Substitutions in an antibody Fv modelled against antibiotic biosynthesis monooxygenase

The target was antibiotic biosynthesis monooxygenase from Pseudomonadota.

Target sequence: MALHVIASLYLKPEHAEAAEAELRSMVAKTRTEPGNRRYDLFREQDGSPNLHLYEIYDDQAAFDAHLASPYFGEFRVKSADWFAAPPVIKVLSGIDVAE

Starting Fv, with VH and VL each numbered sequentially: VH: QVQLVQSGAEVKKPGASVKVSCKGSGYYFIFSSIHWVRQAPGQRLEWIGEILVFLDKTKYNQKFKGRVTLTVDISASTAYMELSSLRSEDTAVYYCARDPGFLNTDDQKEIWGQGTLVTVSS VL: DVVMTQSPLSLPVTPGEPASISCRSSQSLLDSDGDNYLNWYLQKPGQSPQLLIYGASNRASGVPDRFSGSGSGTDFTLKISRVEAEDVGVYYCMQSFQDQSTFGQGTKVEIK

Predicted starting complex, target first:
């Protein structure tokens, strides 16, 4: 079963540009993963320093591979002091999802 | 099923160190927070510290002042607590406990390991 | 240091009757968003602790609805509406406000 992930990142304003740059790099790398079907990065329209991701993986093993990747590890280390509030991660099953 | 399995009982001499492991399964380790708590015989629960795995961010009980180190091995889904310069009053059962951390799910809120007895005696 | 004080320390109960445990914090556990950083745990004989209540009033998953938590700031209460034999053990409150967590002394609940 495909896994859907919604991730919300609440960044300190002084780190928002660095976070977006790092996440754009991760988007490019994640899309090369054999088990990733979607990895979209969003900004809020009002200029707040919050970023959101919508992700789709083939299955649990595909998501585990993403989390174990070197570039995810690098983001984890770089971002340790970037968050104004804890990220929110939702791992979801599809009910009615377009192909 | 969500589980935390801790390493086996240890007997140590004063001045030694102990490293207790806590291996998790059935949940997203990287998004979790791992707490360490001990209970000396007949005493209340005592919080040792916490590690928020994703951020590699630790908080420690000031009582232990540099004697405790919390680490993780993400690839092994395992958390470690190392306590150095052991004293007889460190004799206790040591527990790990998993908090969902960043995960926003309704189930599997907080799970405790089975405990590890550490005995410090001459 | 935040000191957590429980009352009573020993609570003999009769099955089917209600029970109540008090927890007082030396400092307010209420943040600016209105959240209280107070949890309740039960440690049954020979077992690891288990979470009953988080955020002062929210039941953890799988916890029977006879358990309820209330209170705010410095004064908190755990209630058991109808005590059952399986409810024996030591109950702890714990604060997790700021950078330090602290447990209360524990309340030993026994059938009498």
């Amino acid at each position: 079963m495909a896994l859907h992930v919604i991730a919300s990142l609440y960044l300190k304003p002084e780190h928002a540009e660095a976070a977006e740059a790092e996440l754009r790099s991760m988007v490019a790398k994640t899309r090369t993963e054999p088990g990733n079907r979607r990895y979209d990065l969003f900004r809020e329209q009002d200029g707040s320093p919050n970023l959101h991701l919508y992700e789709i993986y083939d299955d649990q093993a595909a998501f585990d591979a993403h989390l174990a990747s070197p570039y995810f590890g690098e983001f984890r280390v770089k971002s340790a002091d970037w968050f104004a509030a804890p990220p929110v991660i939702k791992v979801l099953s599809g009910i009615d999802v377009a192909e | 099923q969500v589980q935390l399995v801790q390493s086996g009982a240890e007997v140590k001499k004063p001045g030694a160190s102990v490293k207790v492991s806590c291996k998790g399964s059935g949940y997203y380790f990287i998004f979790s927070s791992i707490h360490w708590v001990r209970q000396a015989p007949g005493q209340r629960l005592e919080w040792i510290g916490e590690i928020l795995v994703f951020l590699d961010k630790t908080k420690y009980n000031q009582k232990f002042k540099g004697r405790v180190t919390l680490t993780v091995d993400i690839s092994a889904s395992t958390a470690y607590m190392e306590l150095s310069s052991l004293r007889s009053e460190d004799t206790a059962v040591y527990y790990c406990a998993r908090d969902p951390g960043f995960l926003n799910t309704d189930d599997q809120k907080e799970i405790w390991g089975q405990g590890t007895l550490v005995t410090v005696s001459s | 240091d935040v000191v957590m004080t429980q009352s009573p320390l020993s609570l003999p109960v009769t099955p089917g009757e209600p029970a109540s445990i008090s927890c007082r914090s030396s400092q307010s556990l209420l943040d600016s968003d209105g959240d209280n950083y107070l949890n309740w745990y039960l440690q049954k004989p020979g077992q690891s602790p288990q979470l009953l209540i988080y955020g002062a009033s929210n039941r953890a998953s799988g916890v029977p609805d006879r358990f309820s938590g209330s209170g705010s700031g410095t004064d908190f209460t755990l209630k058991i509406s109808r005590v059952e034999a399986e409810d024996v053990g030591v109950y702890y409150c714990m604060q997790s406000f700021q950078d330090q967590s602290t447990f209360g002394q524990g309340t030993k609940v026994e059938i009498k």

All structures and binding effects reported here were computed, and none were measured.

1. By prediction, VH Phe31→Ser was a large loss for binding. In the starting design, this CDR-H1 ring lay against target Phe63, Leu67 and Ile89, a hydrophobic patch spanning helix and strand. The variant could not be placed reliably on the target. A small, polar serine probably left that patch uncovered.

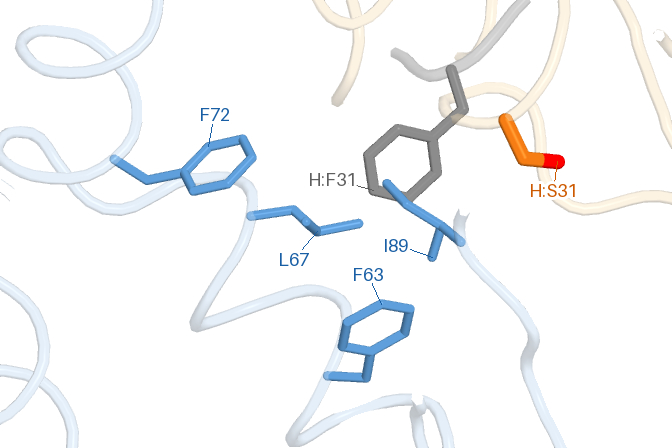
VH Phe31→Ser, with the old side chain in gray, the new in orange, and target Phe63, Leu67, Phe72 and Ile89 in blue. Only one of the repeated predictions is pictured each time, with dashes for its possible hydrogen bonds; a bond that most other predictions lack is treated as absent in the text.

2. Against the running best, still the starting design, VH Tyr28→Ala was computed to bind about equally well. The CDR-H1 tyrosine had touched target Val91, whereas alanine made no lasting contact. Meanwhile, VH Thr105 in CDR-H3 gained packing against target Lys90 and Val91, which may have offset the missing ring. Tyrosine was retained.

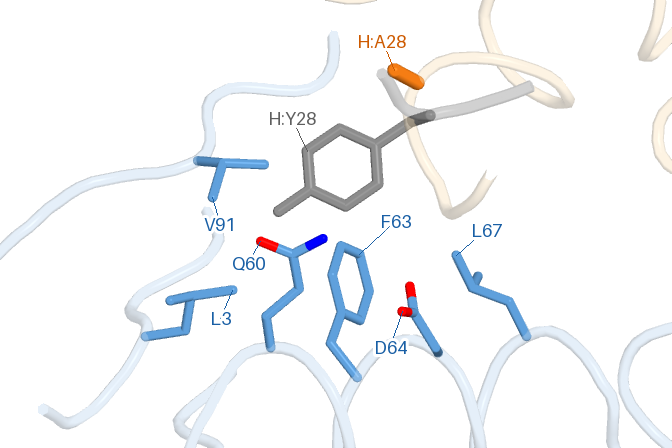
VH Tyr28→Ala near target Leu3, Gln60, Phe63, Asp64, Leu67 and Val91.

3. Variant VH Asp56→Val + Leu103→Trp showed a loss in predicted affinity. Asp56 in CDR-H2 had only grazed target Arg76, while Leu103 in CDR-H3 had rested on target Ile89. No dependable pose emerged. Removing a negative charge near the arginine or crowding the strand with tryptophan could have been responsible, but the effects were not separated.

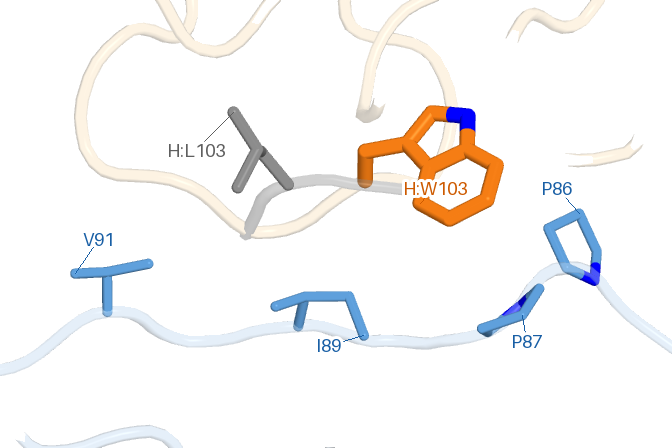
VH Leu103→Trp near target Pro86, Pro87, Ile89 and Val91.

4. The VH Tyr28→Pro change seemed to hurt predicted binding. It removed the ring that met target Val91 and left the binding geometry uncertain. Because alanine had been tolerated here, the likelier cause was proline itself, which restricts the backbone and may have distorted CDR-H1.

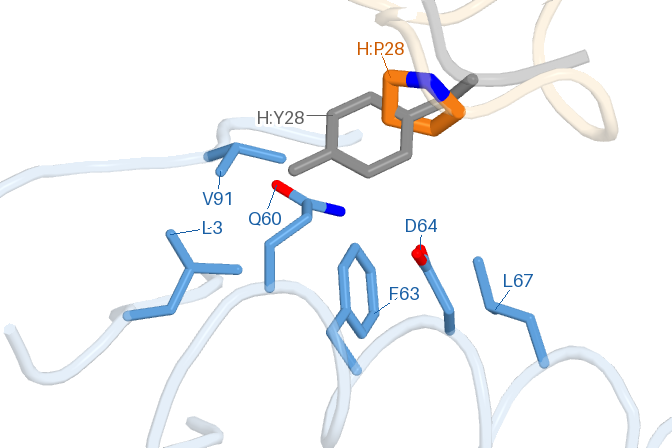
VH Tyr28→Pro near target Gln60, Phe63 and Val91.

5. In the calculations, VH Phe54→Thr was a major setback for binding. This CDR-H2 phenylalanine had nestled among target Phe72, Phe75, Arg76 and Phe83, with a backbone hydrogen bond to Arg76. The variant had no trustworthy pose, but threonine was presumably too short and polar to fill so aromatic a site.

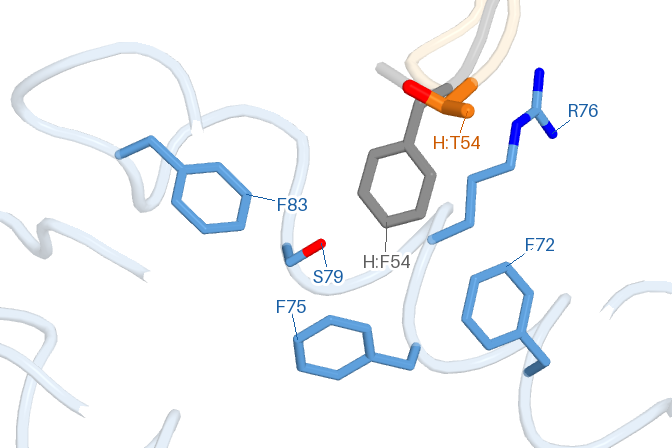
VH Phe54→Thr laid onto the earlier design's pose, with target Phe72, Phe75, Arg76 and Phe83.

6. Relative to the running best, VH Leu103→Tyr was predicted to bind worse. Leucine had made an aliphatic contact with target Ile89, and the tyrosine's contacts could not be established. Together with the tryptophan variant in trial 3, this suggested that a bulky aromatic side chain fitted poorly here.

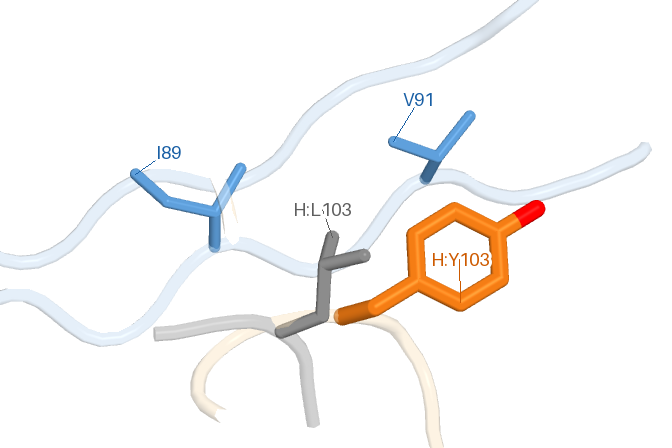
VH Leu103→Tyr near target Ile89 and Val91.

7. Variant VH Val53→Ile, modelled against the target, showed essentially no change in affinity. Either residue at this CDR-H2 position formed a hydrogen bond to target Arg76 through its backbone, so the extra carbon in the side chain apparently had little to contribute. Valine was retained.

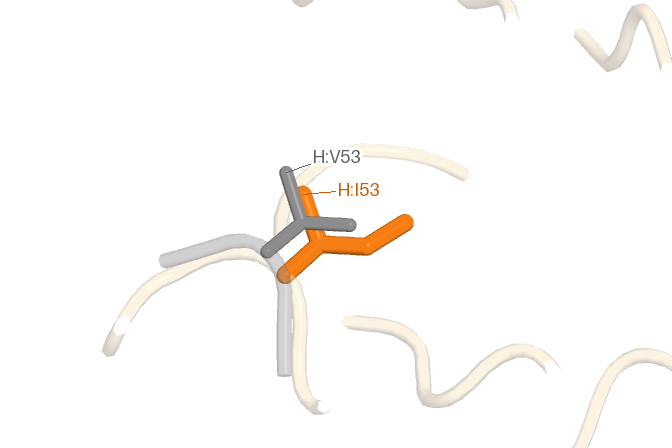
VH Val53→Ile, with no target residue close enough to be drawn.

8. The VH Phe31→Met change appeared to hurt predicted binding severely. Methionine preserved hydrophobic character, yet gave no convincing arrangement against target Phe63, Leu67 and Ile89. Since serine had also fared badly, the patch seemed to need the broad, rigid face of a ring as well as a nonpolar surface.

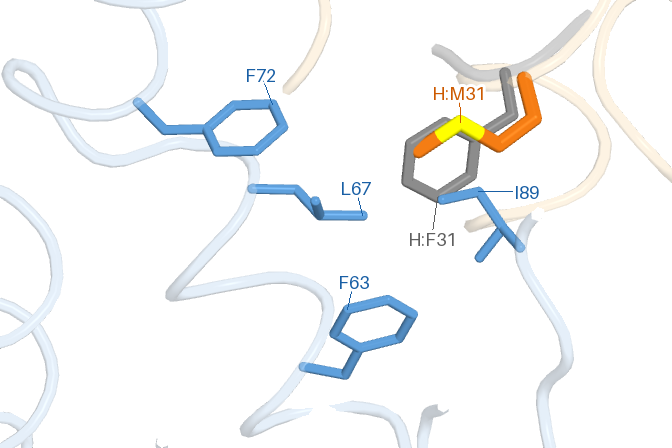
VH Phe31→Met near target Phe63, Leu67, Phe72 and Ile89.

9. As modelled, VH Tyr28→Phe + Phe54→Arg was a large loss for binding. The first substitution removed a hydroxyl from the ring beside target Val91. The second put a flexible, charged side chain at the position facing the target's phenylalanine cluster and Arg76. The pose was unresolved. Trial 5 made position 54 the stronger suspect, perhaps with added charge repulsion, although this pair alone could not prove it.

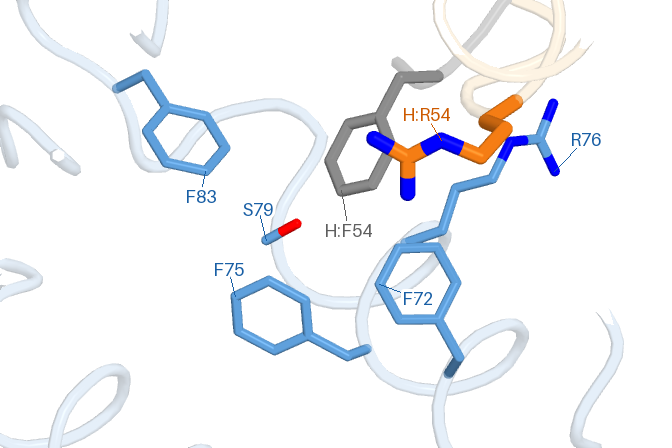
VH Phe54→Arg laid onto the earlier design's pose, with target Phe72, Phe75, Arg76 and Phe83.

10. Compared with the running best, VH Tyr28→Phe alone was computed to bind better. Phenylalanine kept the contact with target Val91, and VH Thr105 gained packing against target Lys90. These small differences did not fully explain the gain, though a less polar ring may have suited this pose. The result also pointed to Arg54 as the cause of the loss in trial 9. The Phe28 variant became the running best.

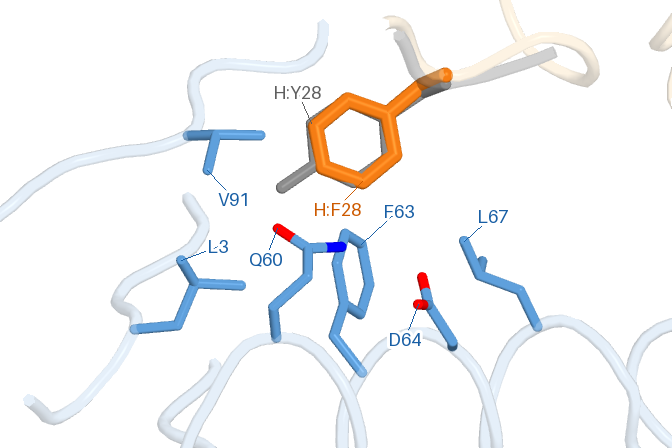
VH Tyr28→Phe near target Gln60, Phe63 and Val91.

11. Variant VH Leu55→Pro showed a steep fall in predicted affinity. In the running best, this CDR-H2 leucine leaned on target Phe83, and with proline no reliable complex was obtained. Proline may have both reduced that hydrophobic contact and bent the loop carrying the neighbouring VH Phe54.

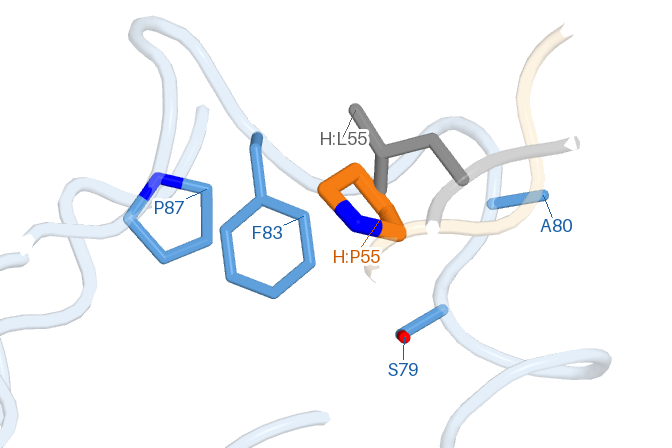
VH Leu55→Pro near target Ser79, Ala80, Phe83 and Pro87.

12. The VH Leu55→Phe + Asn104→Phe change seemed to help predicted binding. Where leucine had reached only target Phe83, VH Phe55 also covered Ser79 and Ala80 at the end of the target helix. In CDR-H3, Phe104 kept the asparagine's packing against target Val88 and Lys90 and its backbone hydrogen bond with Ile89. Elsewhere, VH Phe31 lost a contact with target Phe72, and VH Phe54 lost one with target Phe83. Broader coverage by the new rings plausibly outweighed these losses, but neither substitution was tested alone. Both were carried forward.

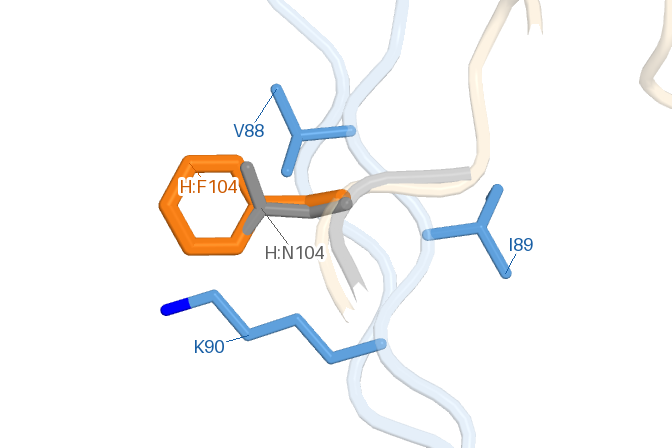
VH Asn104→Phe near target Val88, Ile89 and Lys90.

13. By prediction, VH Phe54→Val was a heavy loss for binding. Valine still touched target Phe72 and Arg76 and kept the backbone hydrogen bond, but no longer reached Phe75. New interactions appeared: VH Phe55 met target Pro87, VH Lys57 formed a salt bridge with target Asp81, and VH Phe104 made a backbone hydrogen bond with target Val91. Their failure to compensate suggested that filling the aromatic site mattered more than adding contacts elsewhere.

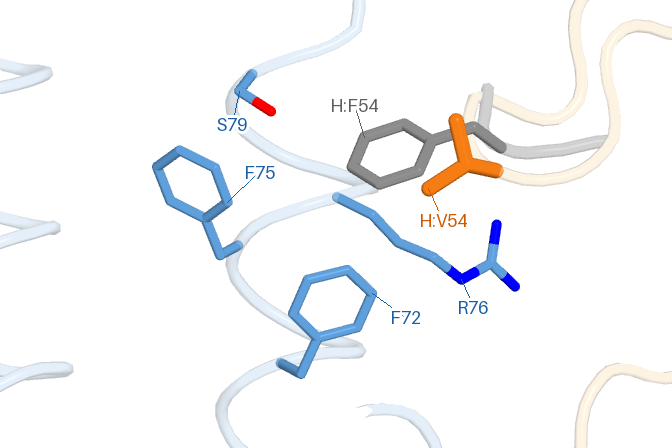
VH Phe54→Val near target Phe72, Phe75, Arg76 and Ser79.

14. Against the running best, VH Phe104→Gln + Thr105→Phe was computed to be roughly equivalent. Glutamine preserved the packing against target Val88 and Lys90 and the backbone bond with Ile89. VH Phe105 still met target Lys90 but lacked the threonine's hydrogen bond to the Val91 backbone, while VH Phe31 regained target Phe72. Position 104 thus seemed tolerant, although opposing effects could have cancelled. Neither substitution was kept.

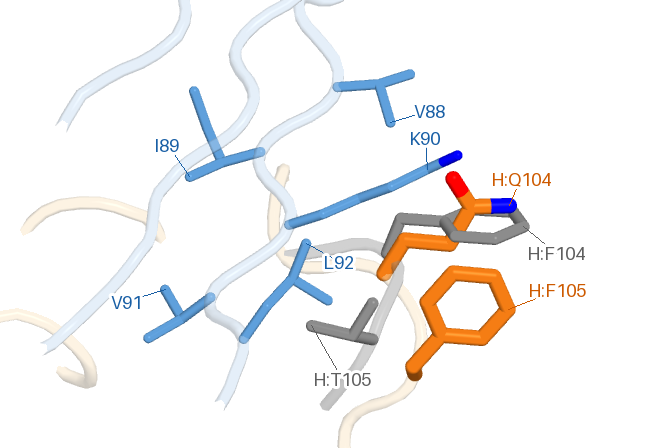
VH Phe104→Gln + Thr105→Phe near target Val88, Ile89, Lys90, Val91 and Leu92.

15. Variant VH Ile30→Arg, modelled against the target, showed a large loss in affinity. In the running best, this CDR-H1 isoleucine sat against target Leu67, Phe72 and Arg76. The variant could not be positioned with confidence. A long, positive side chain was probably ill suited to a hydrophobic surface bordered by another arginine.

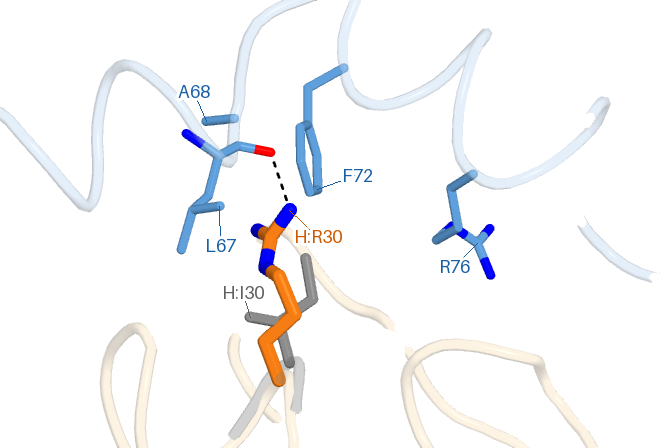
VH Ile30→Arg near target Leu67, Ala68, Phe72 and Arg76.

16. The VH Phe54→Asp change seemed to hurt predicted binding greatly. It removed the ring lying against target Phe72, Phe75 and Arg76, and no credible pose remained. Any attraction to the arginine apparently could not repay the lost packing and the cost of placing a carboxylate among aromatic rings.

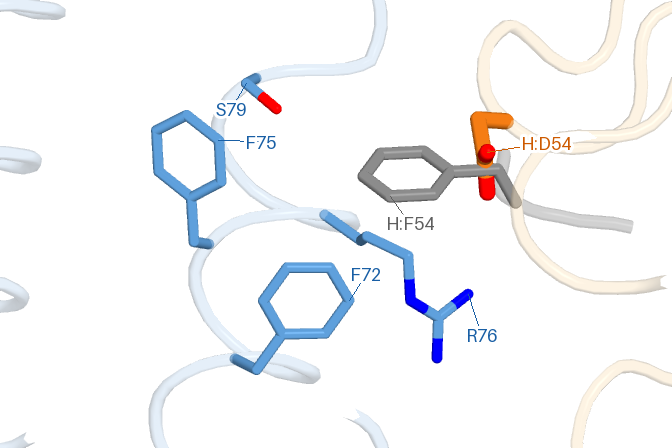
VH Phe54→Asp near target Phe72, Phe75, Arg76 and Ser79.

17. In the calculations, VH Phe28→Tyr was a gain for binding. In the running best, Phe28 no longer held any consistent contact. The restored tyrosine packed against target Gln60, Phe63 and Val91 and formed a hydrogen bond to Gln60, while neighbouring VH Tyr27 gave up its contacts with target Gln60, Phe63 and Asp64. The contrast with trial 10 suggested that the substitutions at VH 55 and 104 had altered how CDR-H1 sat, giving the hydroxyl a use. Tyr28 was kept.

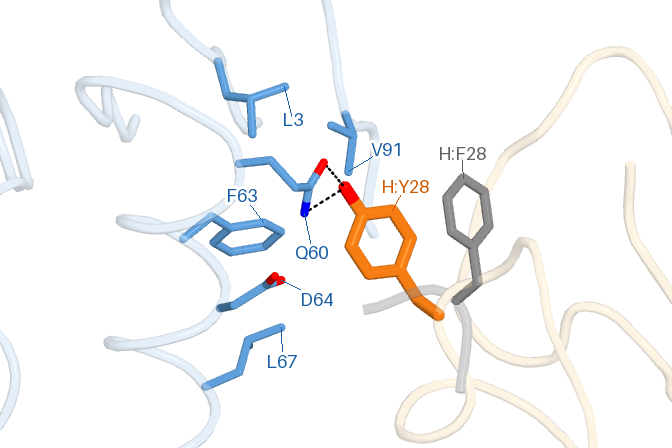
VH Phe28→Tyr near target Gln60, Phe63, Asp64 and Val91.

The best design overall came from trial 17 and differed from the start only by VH Leu55→Phe + Asn104→Phe. It was predicted to bind far better than the start, with moderate confidence in the modelled interface.

Final Fv: VH: QVQLVQSGAEVKKPGASVKVSCKGSGYYFIFSSIHWVRQAPGQRLEWIGEILVFFDKTKYNQKFKGRVTLTVDISASTAYMELSSLRSEDTAVYYCARDPGFLFTDDQKEIWGQGTLVTVSS VL: DVVMTQSPLSLPVTPGEPASISCRSSQSLLDSDGDNYLNWYLQKPGQSPQLLIYGASNRASGVPDRFSGSGSGTDFTLKISRVEAEDVGVYYCMQSFQDQSTFGQGTKVEIK

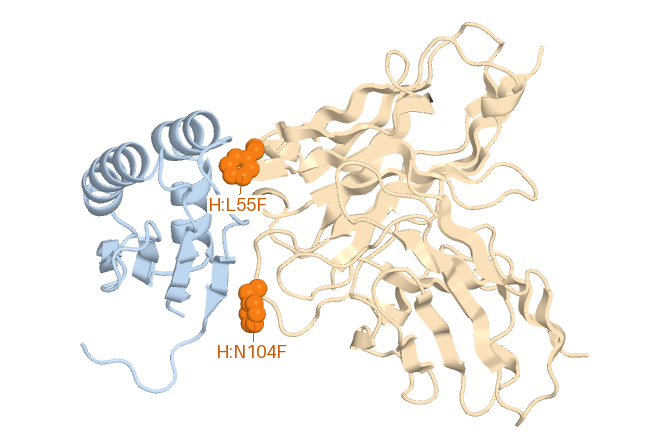
The whole final complex, with the target in pale blue, the Fv in pale orange and the side chains that differ from the start as orange spheres.

The predictions favored a largely hydrophobic interface carried by VH. The clearest preferences were for phenylalanine at VH 31, against target Phe63, Leu67 and Ile89, and at VH 54, against target Phe72, Phe75 and Arg76. Beside them, VH 30 favored a nonpolar isoleucine over arginine, and VH Phe55 covered the helix end and target Phe83, although its benefit was seen only together with VH Phe104.

Along the target strand, VH Phe102 and Phe104 made backbone hydrogen bonds with Ile89, and Phe102, which was never varied, lay against target Pro86 and Pro87. Asparagine and glutamine at VH 104 made the same contacts as phenylalanine. The choice at VH 28 depended on context, with tyrosine preferred once Phe55 and Phe104 were present.

The predictions argued against non-aromatic replacements at VH 31 or 54, even hydrophobic ones, as well as arginine at VH 30, proline at VH 28 or 55, and bulky aromatic rings in place of VH Leu103.